A leucine near the start of a helix, beside the edge of a β-strand, marks this site on an ACT domain-containing protein from Nitrospirota. The binder is a 70-residue minibinder. All structures and binding changes here come from a computational model judging predicted interfaces, not from measurement.

Target sequence: MPTTQQLVINAESKPGALARVASVLGAAGVNIKAFSAPEVSGRGKLRLVVSDLEKAREALKAEKLRFREETVLVLSLENKPGALGLVAKHLKEARINVICGYCTPSREGRRAIVVLTVSNTPKALEVLRGESLDEF

Starting binder: SEFYFSAFKFDPEEGVLRLKLHGVTEEQAKEIAENFEDFFGGELSEPEKVEKDENGRITVVYKIKLKSSS

Structure prediction before any mutation:
């Protein structure tokens, strides 16, 4: 069960923040593996999981794009009915909240990527260790 | 934008996933919620809250209750 640092970028009143961030990271050879961006009047936080944190940090700093990091769980689940519910059942038994989650289930894909911010990361890692999960 | 609005929370005491969608059409919201219902393996409720912003986009919250059977 891997954890990683998720990049959190404040997409204040600048339209196209995702496109700019994606361009900066792409020029640095960094892939965005997953993201979530609430589009509330162009405000909110852009959350990204990337292929190379060090290159991402350097590229964002060079472009004066401010960011924070937070620890997240990254799960690769079979894209089938009830897959997320099984994870939720284990978290429920351990009384672990999902403070914020997002995923990209694909109707045609075989796997779904699920990113979770949880109330107790060490406990979540232990509880989910036995799941059929791949590193992201 | 299909990735724009899939943020969720889960409360283990209630066994409920709360899916909050922003800036979508009603049709998009229903499609996303139904996909989550299937992936979660739960029961989708009626929307709790529907608001329009100044640009005609909606904000809506769905509840998806975890089924107790395993």
């Amino acid at each position: 069960m891997p954890t990683t640092q998720q990049l959190v970028i404040n997409a204040e009143s600048k339209p196209g923040a995702l496109a700019r961030v994606a361009s900066v990271l792409g020029a640095a050879g960094v892939n965005i593996k997953a993201f979530s961006a609430p589009e509330v009047s162009g405000r909110g936080k852009l959350r990204l999981v990337v292929s190379d944190l060090e290159k991402a940090r350097e590229a964002l700093k060079a472009e004066k794009l401010r960011f924070r990091e937070e620890t997240v769980l990254v799960l690769s689940l079979e894209n089938k009915p009830g897959a997320l519910g099984l994870v939720a059942k284990h978290l429920k038994e351990a009384r672990i909240n999902v403070i914020c989650g997002y995923c990209t289930p694909s109707r045609e894909g075989r796997r779904a990527i699920v990113v979770l911010t949880v109330s107790n990361t060490p406990k979540a890692l232990e509880v989910l260790r036995g799941e059929s999960l791949d590193e992201f | 934008s299909e990735f724009y609005f899939s943020a969720f929370k889960f409360d283990p005491e209630e066994g409920v996933l709360r899916l909050k969608l922003h800036g979508v059409t009603e049709e998009q919201a229903k499609e996303i919620a139904e996909n989550f219902e299937d992936f979660f393996g739960g029961e989708l409720s009626e929307p709790e809250k529907v608001e329009k912003d100044e640009n005609g986009r909606i904000t809506v919250v769905y509840k998806i209750k975890l089924k107790s059977s395993s």

Every swap is made in the binder, on the best design so far, called the reference.

## Trial 1

Problem: What does Arg18Thr do in strand 2?

Solution: The design is far less likely to bind, by the model. Arg18 has no steady target contact, yet the variant cannot be placed reliably. The contacts do not explain this loss.

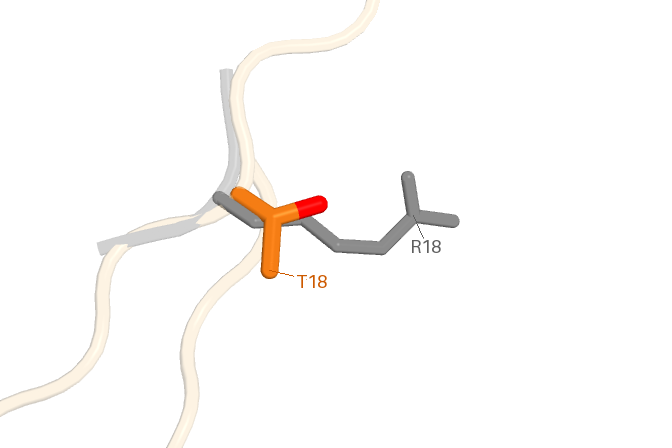
Arg18Thr on the earlier pose, with the old side chain gray, the new one orange and no target residue (otherwise blue) near enough to draw. These views use one predicted model apiece and draw its polar contacts as dashes; some don't hold up in repeat predictions, and the text doesn't count them.

## Trial 2

Problem: How does Phe8Met fare in strand 1?

Solution: A much weaker binder is expected. Phe8 rests against target Leu84, Val98, Gly101, Tyr102 and Leu116, and its backbone hydrogen-bonds to that of Gly101. With methionine, no convincing complex emerges, suggesting that a flexible chain cannot replace the flat ring.

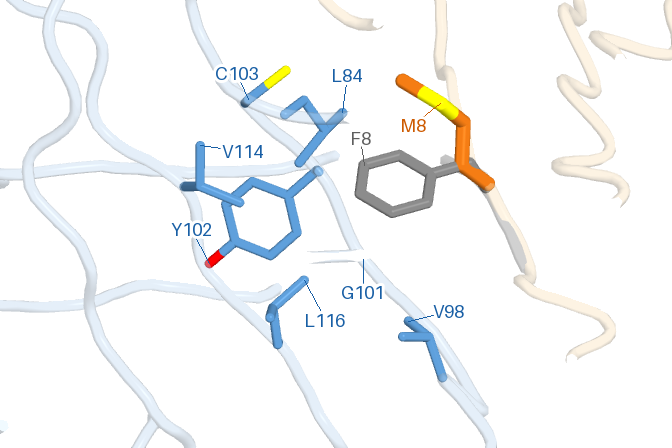
Phe8Met on the earlier pose, among target Leu84, Val98, Gly101, Tyr102 and Leu116.

## Trial 3

Problem: What follows from Pro12Ala, in the loop after strand 1?

Solution: Binding becomes far more likely, by the model, and this design becomes the reference. Proline lies against target Lys92, Arg95, Ile96 and Asn97. Alanine keeps most of that packing and adds hydrogen bonds from its backbone to Lys92 and Asn97. Removing the proline ring frees a backbone NH and probably lets the loop fit better.

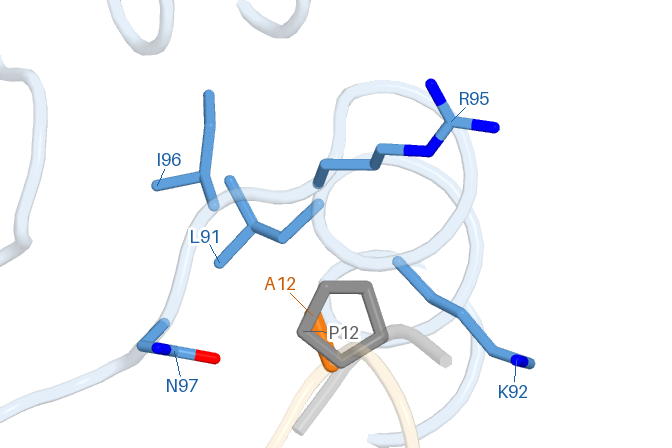
Pro12Ala beside target Lys92, Arg95, Ile96 and Asn97.

## Trial 4

Problem: Does Ser69Asp, in the C-terminal tail, change anything?

Solution: Expected binding is about the same, and the reference stays. Neither residue holds a steady contact here, so the added charge probably has little to act on.

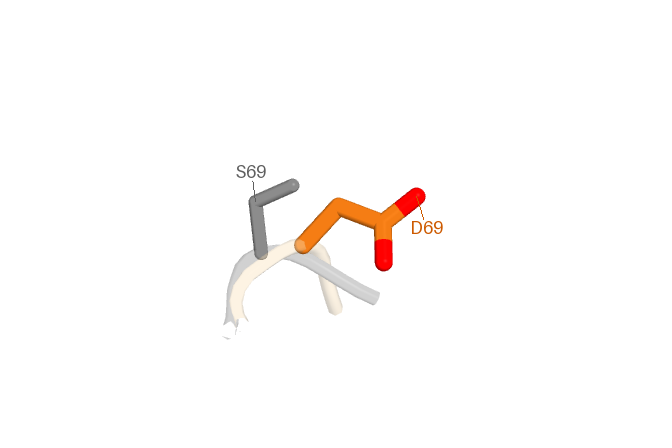
Ser69Asp, with no target residue near enough to draw.

## Trial 5

Problem: What comes of Phe36Tyr in helix 1 with Ser70Asn at the C-terminus?

Solution: A stronger binder is expected, and both swaps enter the reference. Tyr36 keeps the old ring's contact with target Cys103 and also reaches Leu84, while position 70 stays unengaged. Binder His22 gains a hydrogen bond to the backbone of target Val40. The extra packing may help, but neither swap is tested alone.

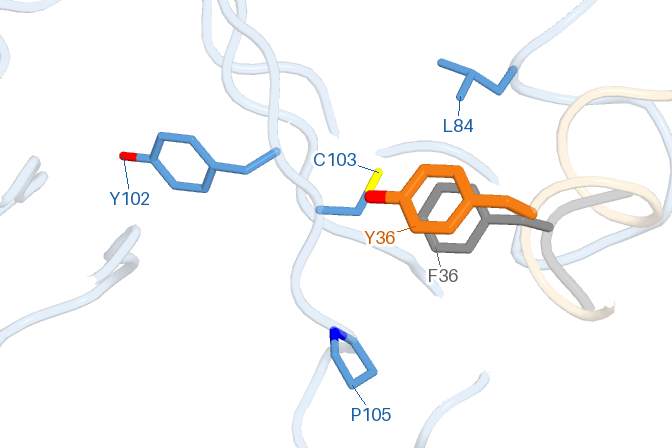
Phe36Tyr near target Leu84, Tyr102, Cys103 and Pro105.

## Trial 6

Problem: What is the effect of Phe10Leu in strand 1?

Solution: The model makes binding less likely. Leucine retains the packing against target Ala88 and Val98 and the backbone pairing with Val98, but loses Lys92. Binder Ala12 also loses its hydrogen bond to that lysine. The larger ring seems better able to reach the target helix.

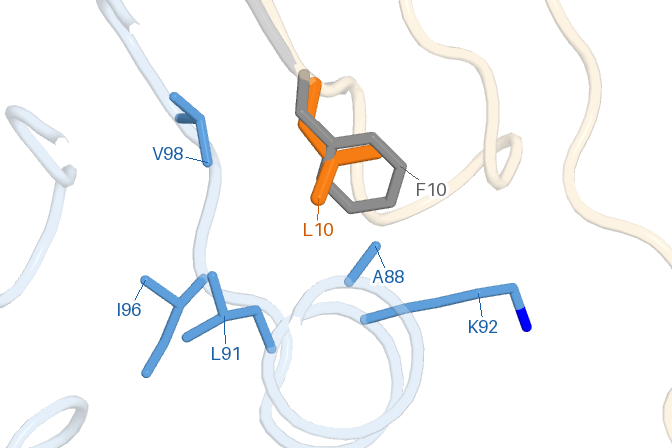
Phe10Leu among target Ala88, Lys92 and Val98.

## Trial 7

Problem: What if Ala7Glu accompanies Phe10Leu in strand 1?

Solution: This design is expected to bind more weakly than the reference. Position 7 only grazes the target, even though glutamate approaches target Arg47. Binder positions 10 and 12 again lose their packing and hydrogen bond, respectively, to target Lys92.

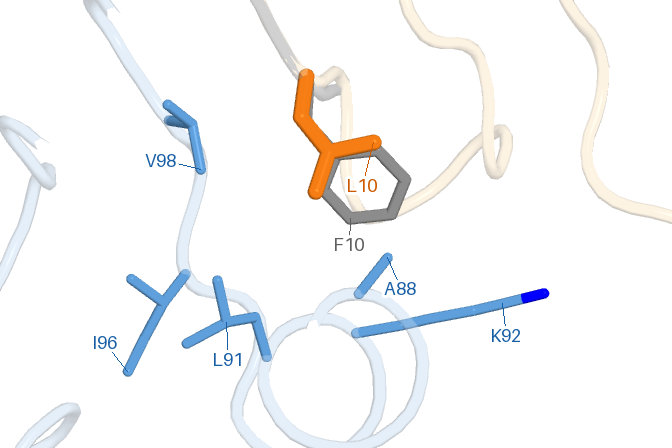
Phe10Leu in the double swap, near target Ala88, Lys92 and Val98.

## Trial 8

Problem: How is binding affected by Lys67Pro in the tail?

Solution: It is about as likely as before, by the model, and the swap is not kept. Lysine merely brushes target Lys89 and proline makes no lasting contact, so little seems to be at stake.

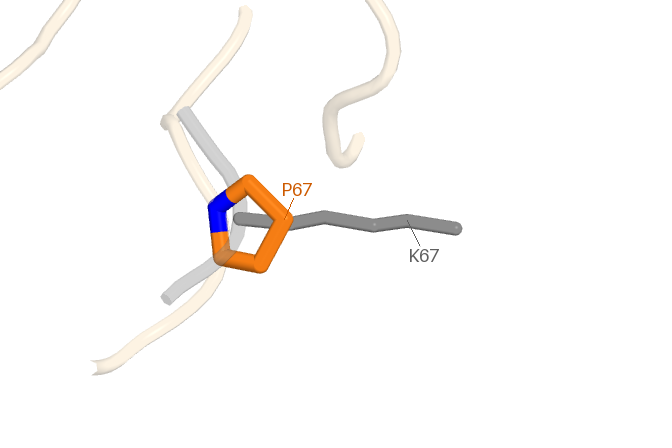
Lys67Pro, with no target residue in drawing range.

## Trial 9

Problem: What do Lys9Met in strand 1 and Leu66Tyr in strand 5 do together?

Solution: They give what is expected to be a much weaker binder. Position 9 skims target Val98 and Ile99 either way. Tyr66 keeps target Gly85 and Lys89 but loses Ala88, and binder Ala12 loses target Ile96. Tyrosine may be too bulky against this helix, though the methionine could also contribute.

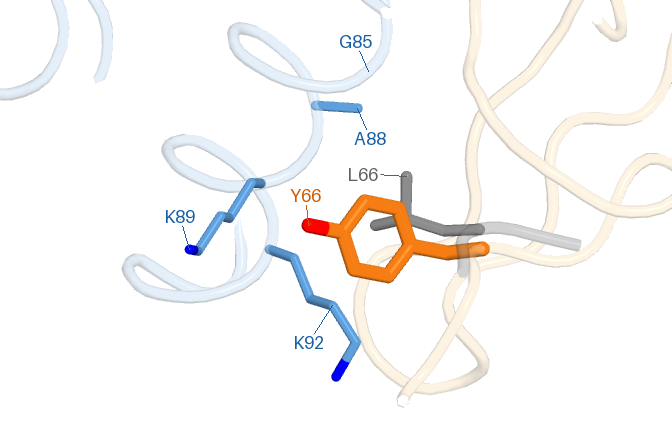
Leu66Tyr beside target Gly85, Ala88, Lys89 and Lys92.

## Trial 10

Problem: What happens with Phe8Tyr in strand 1?

Solution: By the model, the design is far less likely to bind, and it has no dependable pose. Phe8 sits among target Leu84, Val98 and Leu116, where an added hydroxyl probably lacks room or a polar partner. Together with the methionine result, this suggests a close fit to phenylalanine.

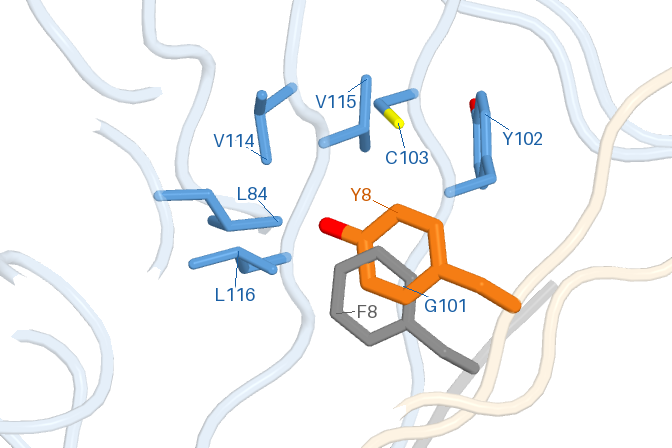
Phe8Tyr near target Leu84, Gly101, Val114 and Leu116.

## Trial 11

Problem: Where does Phe40Asn, in helix 1, lead?

Solution: Expected binding is much weaker. Phe40 covers target Leu84, Gly85 and Ala88, with a backbone hydrogen bond to Gly85, whereas asparagine only brushes Lys89. The binder shifts, and new contacts elsewhere do not compensate. A small polar side chain appears ill suited to this nonpolar patch.

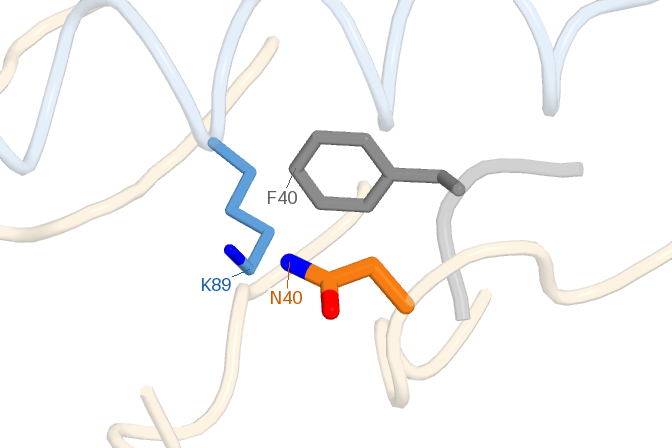
Phe40Asn near target Lys89, with the old binder laid onto the new pose.

## Trial 12

Problem: What results from Tyr4Val in the N-terminal loop plus Phe10Asn in strand 1?

Solution: The pair makes binding far less likely, by the model. In the reference, Tyr4 hardly meets target Ala37, while Phe10 lies against Ala88, Lys92 and Val98. The variant has no reliable placement. Losing the Phe10 ring is a plausible cause, but the swaps are not separated.

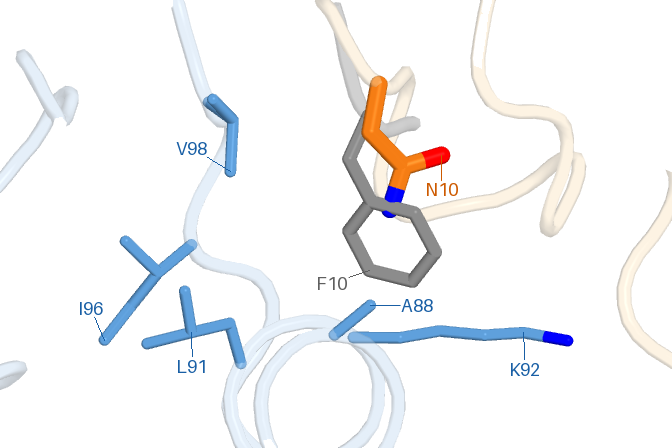
Phe10Asn with target Ala88, Lys92 and Val98.

## Trial 13

Problem: How does the design respond to His22Phe in strand 2?

Solution: It is expected to bind about equally well, so the reference stands. Histidine touches target Glu39 and Val40 and hydrogen-bonds to the Val40 backbone. Phenylalanine instead lies along target Ala37, Pro38 and Glu39, perhaps trading that bond for packing of similar worth.

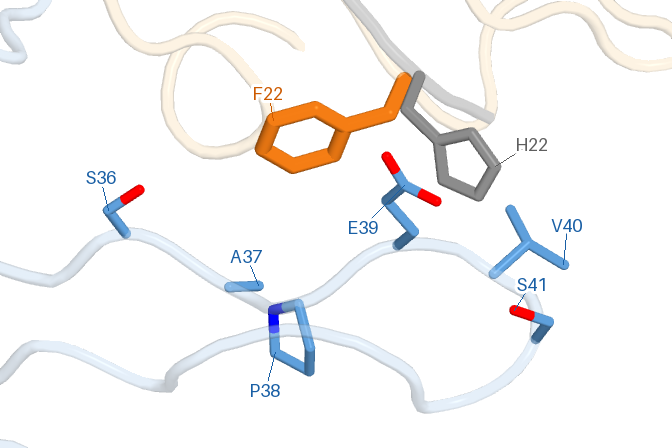
His22Phe along target Ala37, Pro38, Glu39 and Val40.

## Trial 14

Problem: What about Lys20Gln in strand 2 with Tyr36Thr in helix 1?

Solution: A weaker binder is expected. Neutral glutamine gives up the salt bridge to target Glu39, and the short threonine loses target Leu84 and Cys103. Binder His22 also leaves target Val40. Any of these losses could matter.

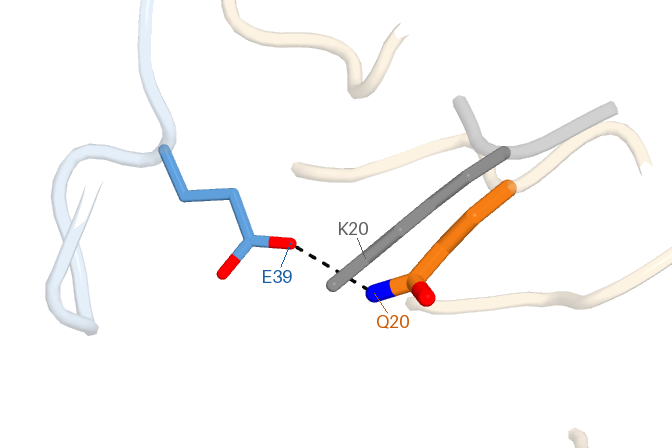
Lys20Gln beside target Glu39.

## Trial 15

Problem: How do Phe5Asn and Phe10Ser, both in strand 1, fare?

Solution: The design is less likely to bind, by the model. Position 5 loses its packing against target Ala37 and Pro38. Ser10 stays paired with target Val98 and adds a hydrogen bond to its backbone, but loses Ala88 and Lys92. The new bond apparently cannot make up for removing both rings.

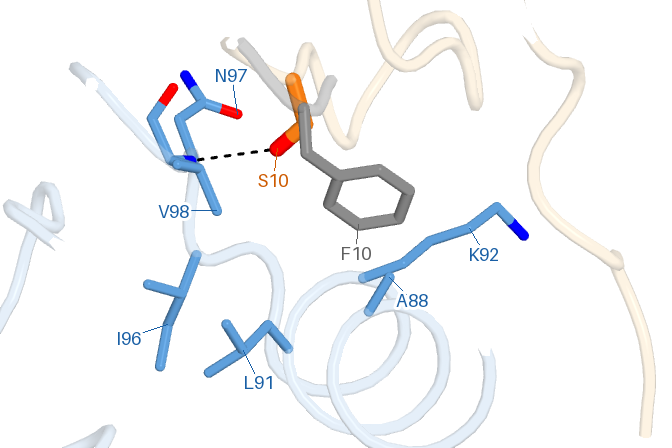
Phe10Ser near target Ala88, Lys92 and Val98.

## Trial 16

Problem: What changes with Leu17Trp in strand 2 and Asp38Thr in helix 1?

Solution: The result is expected to be a far weaker binder. Thr38 preserves aspartate's contacts with target Pro81 and Gly82. Leu17 scarcely reaches target Leu84, whereas tryptophan presses on Ala88 and Val98. Meanwhile, binder Phe8 loses target Val98, and binder Phe10 loses target Ala88 and its backbone bond to Val98. Tryptophan may crowd these neighbours out, though it is not tested alone.

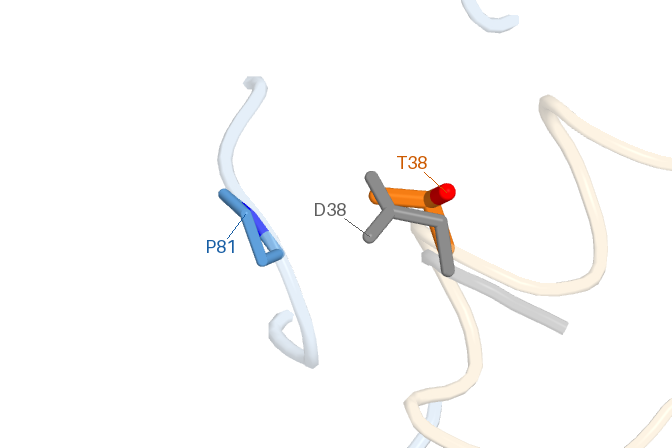
Asp38Thr beside target Pro81.

## Trial 17

Problem: What is the outcome of Tyr36Asn in helix 1 with Leu66Glu in strand 5?

Solution: Binding is far less likely, by the model. Position 36 lets go of target Leu84 and Cys103, and position 66 of target Gly85, Ala88 and Lys89. Both swaps put polar groups on largely nonpolar surfaces, which probably outweighs the contacts gained by binder Phe5 and Ser6.

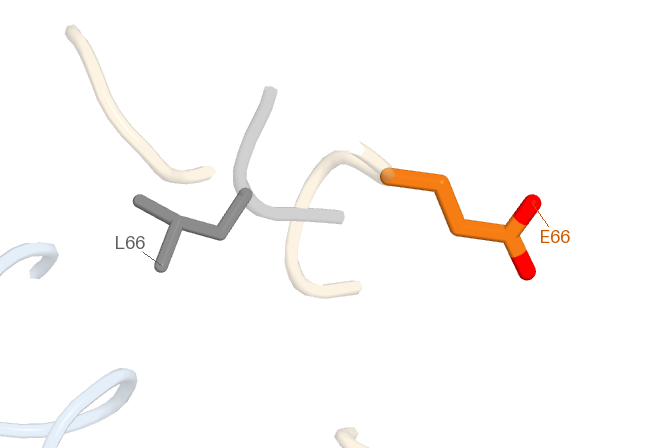
Leu66Glu, with the old binder laid onto the new pose and no target residue near enough to draw.

## Trial 18

Problem: What do Ser6Thr in strand 1 and Phe39Leu in helix 1 bring?

Solution: Expected binding weakens. Position 6 stays marginal. Leu39 keeps the backbone hydrogen bonds to target Gly82, Ala83 and Leu84, but packs against Leu84 alone, losing the ring's packing with Leu77, Ala83, Cys103, Ala112 and Val114. An underfilled pocket is a likely cause, although Ser6Thr cannot be excluded.

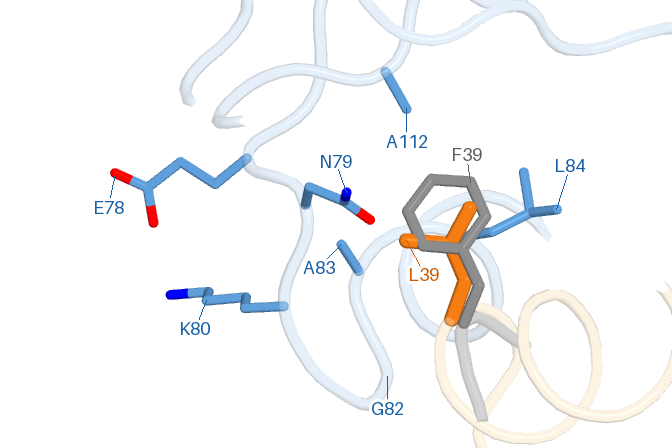
Phe39Leu among target Gly82, Ala83, Leu84 and Ala112.

## Trial 19

Problem: What does Glu13Asp do in the loop after strand 1?

Solution: The likelihood of binding is essentially unchanged, by the model, and the swap is not kept. Glutamate grazes target Lys92 and Asn97, while aspartate's backbone hydrogen-bonds to Lys92. Binder His22 loses its bond to target Val40, possibly offsetting that gain.

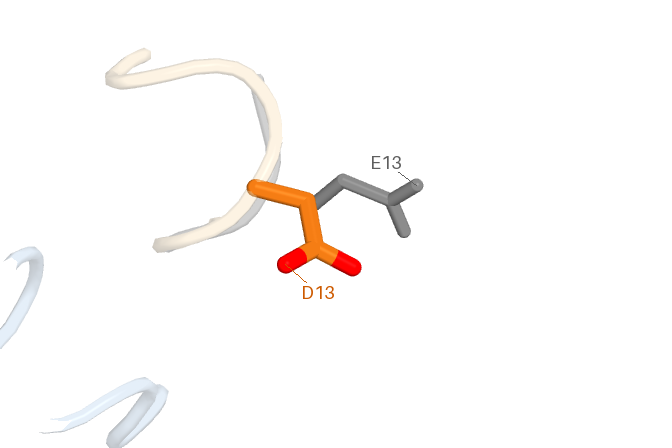
Glu13Asp, with no target residue close enough to show.

## The best design

The best design comes from trial 5 and carries Pro12Ala, Phe36Tyr and Ser70Asn. It is expected to be a much stronger binder than the start, and its interface is predicted with confidence.

Final binder: SEFYFSAFKFDAEEGVLRLKLHGVTEEQAKEIAENYEDFFGGELSEPEKVEKDENGRITVVYKIKLKSSN

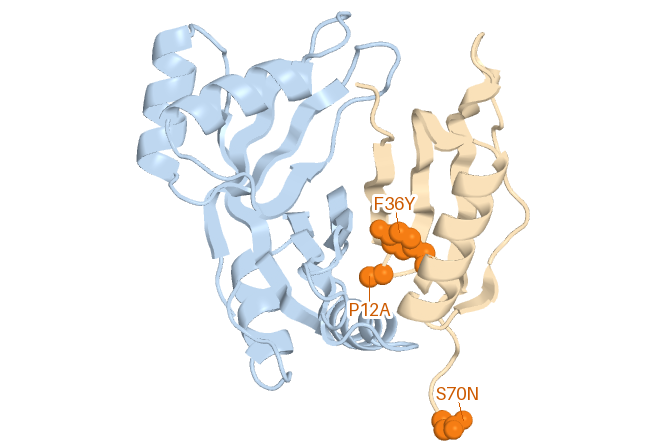
The final complex, with the target pale blue, the binder pale orange and the side chains changed from the start as orange spheres.

## What this target wants

The predictions favor aromatic packing around target Leu84, held in register by backbone hydrogen bonds. Binder strand 1 pairs with target Val98 and Gly101, and does best with phenylalanine at positions 8 and 10. Binder helix 1 bonds to the backbone from target Gly82 to Gly85, with binder Phe39 filling a pocket and Phe40 covering the helix surface.

Around this core, the predictions favor alanine over proline at binder position 12. Combined swaps suggest, less firmly, keeping rings at positions 5 and 36, leucine at 66, and Lys20 opposite target Glu39. Binder positions 13, 22, 67 and 69 tolerate the swaps tried.

The predictions argue against shrinking the core rings or making them polar, even by a hydroxyl at position 8, and more tentatively against extra bulk at 17 or 66. They also favor keeping binder Arg18, although it makes no steady contact with the target.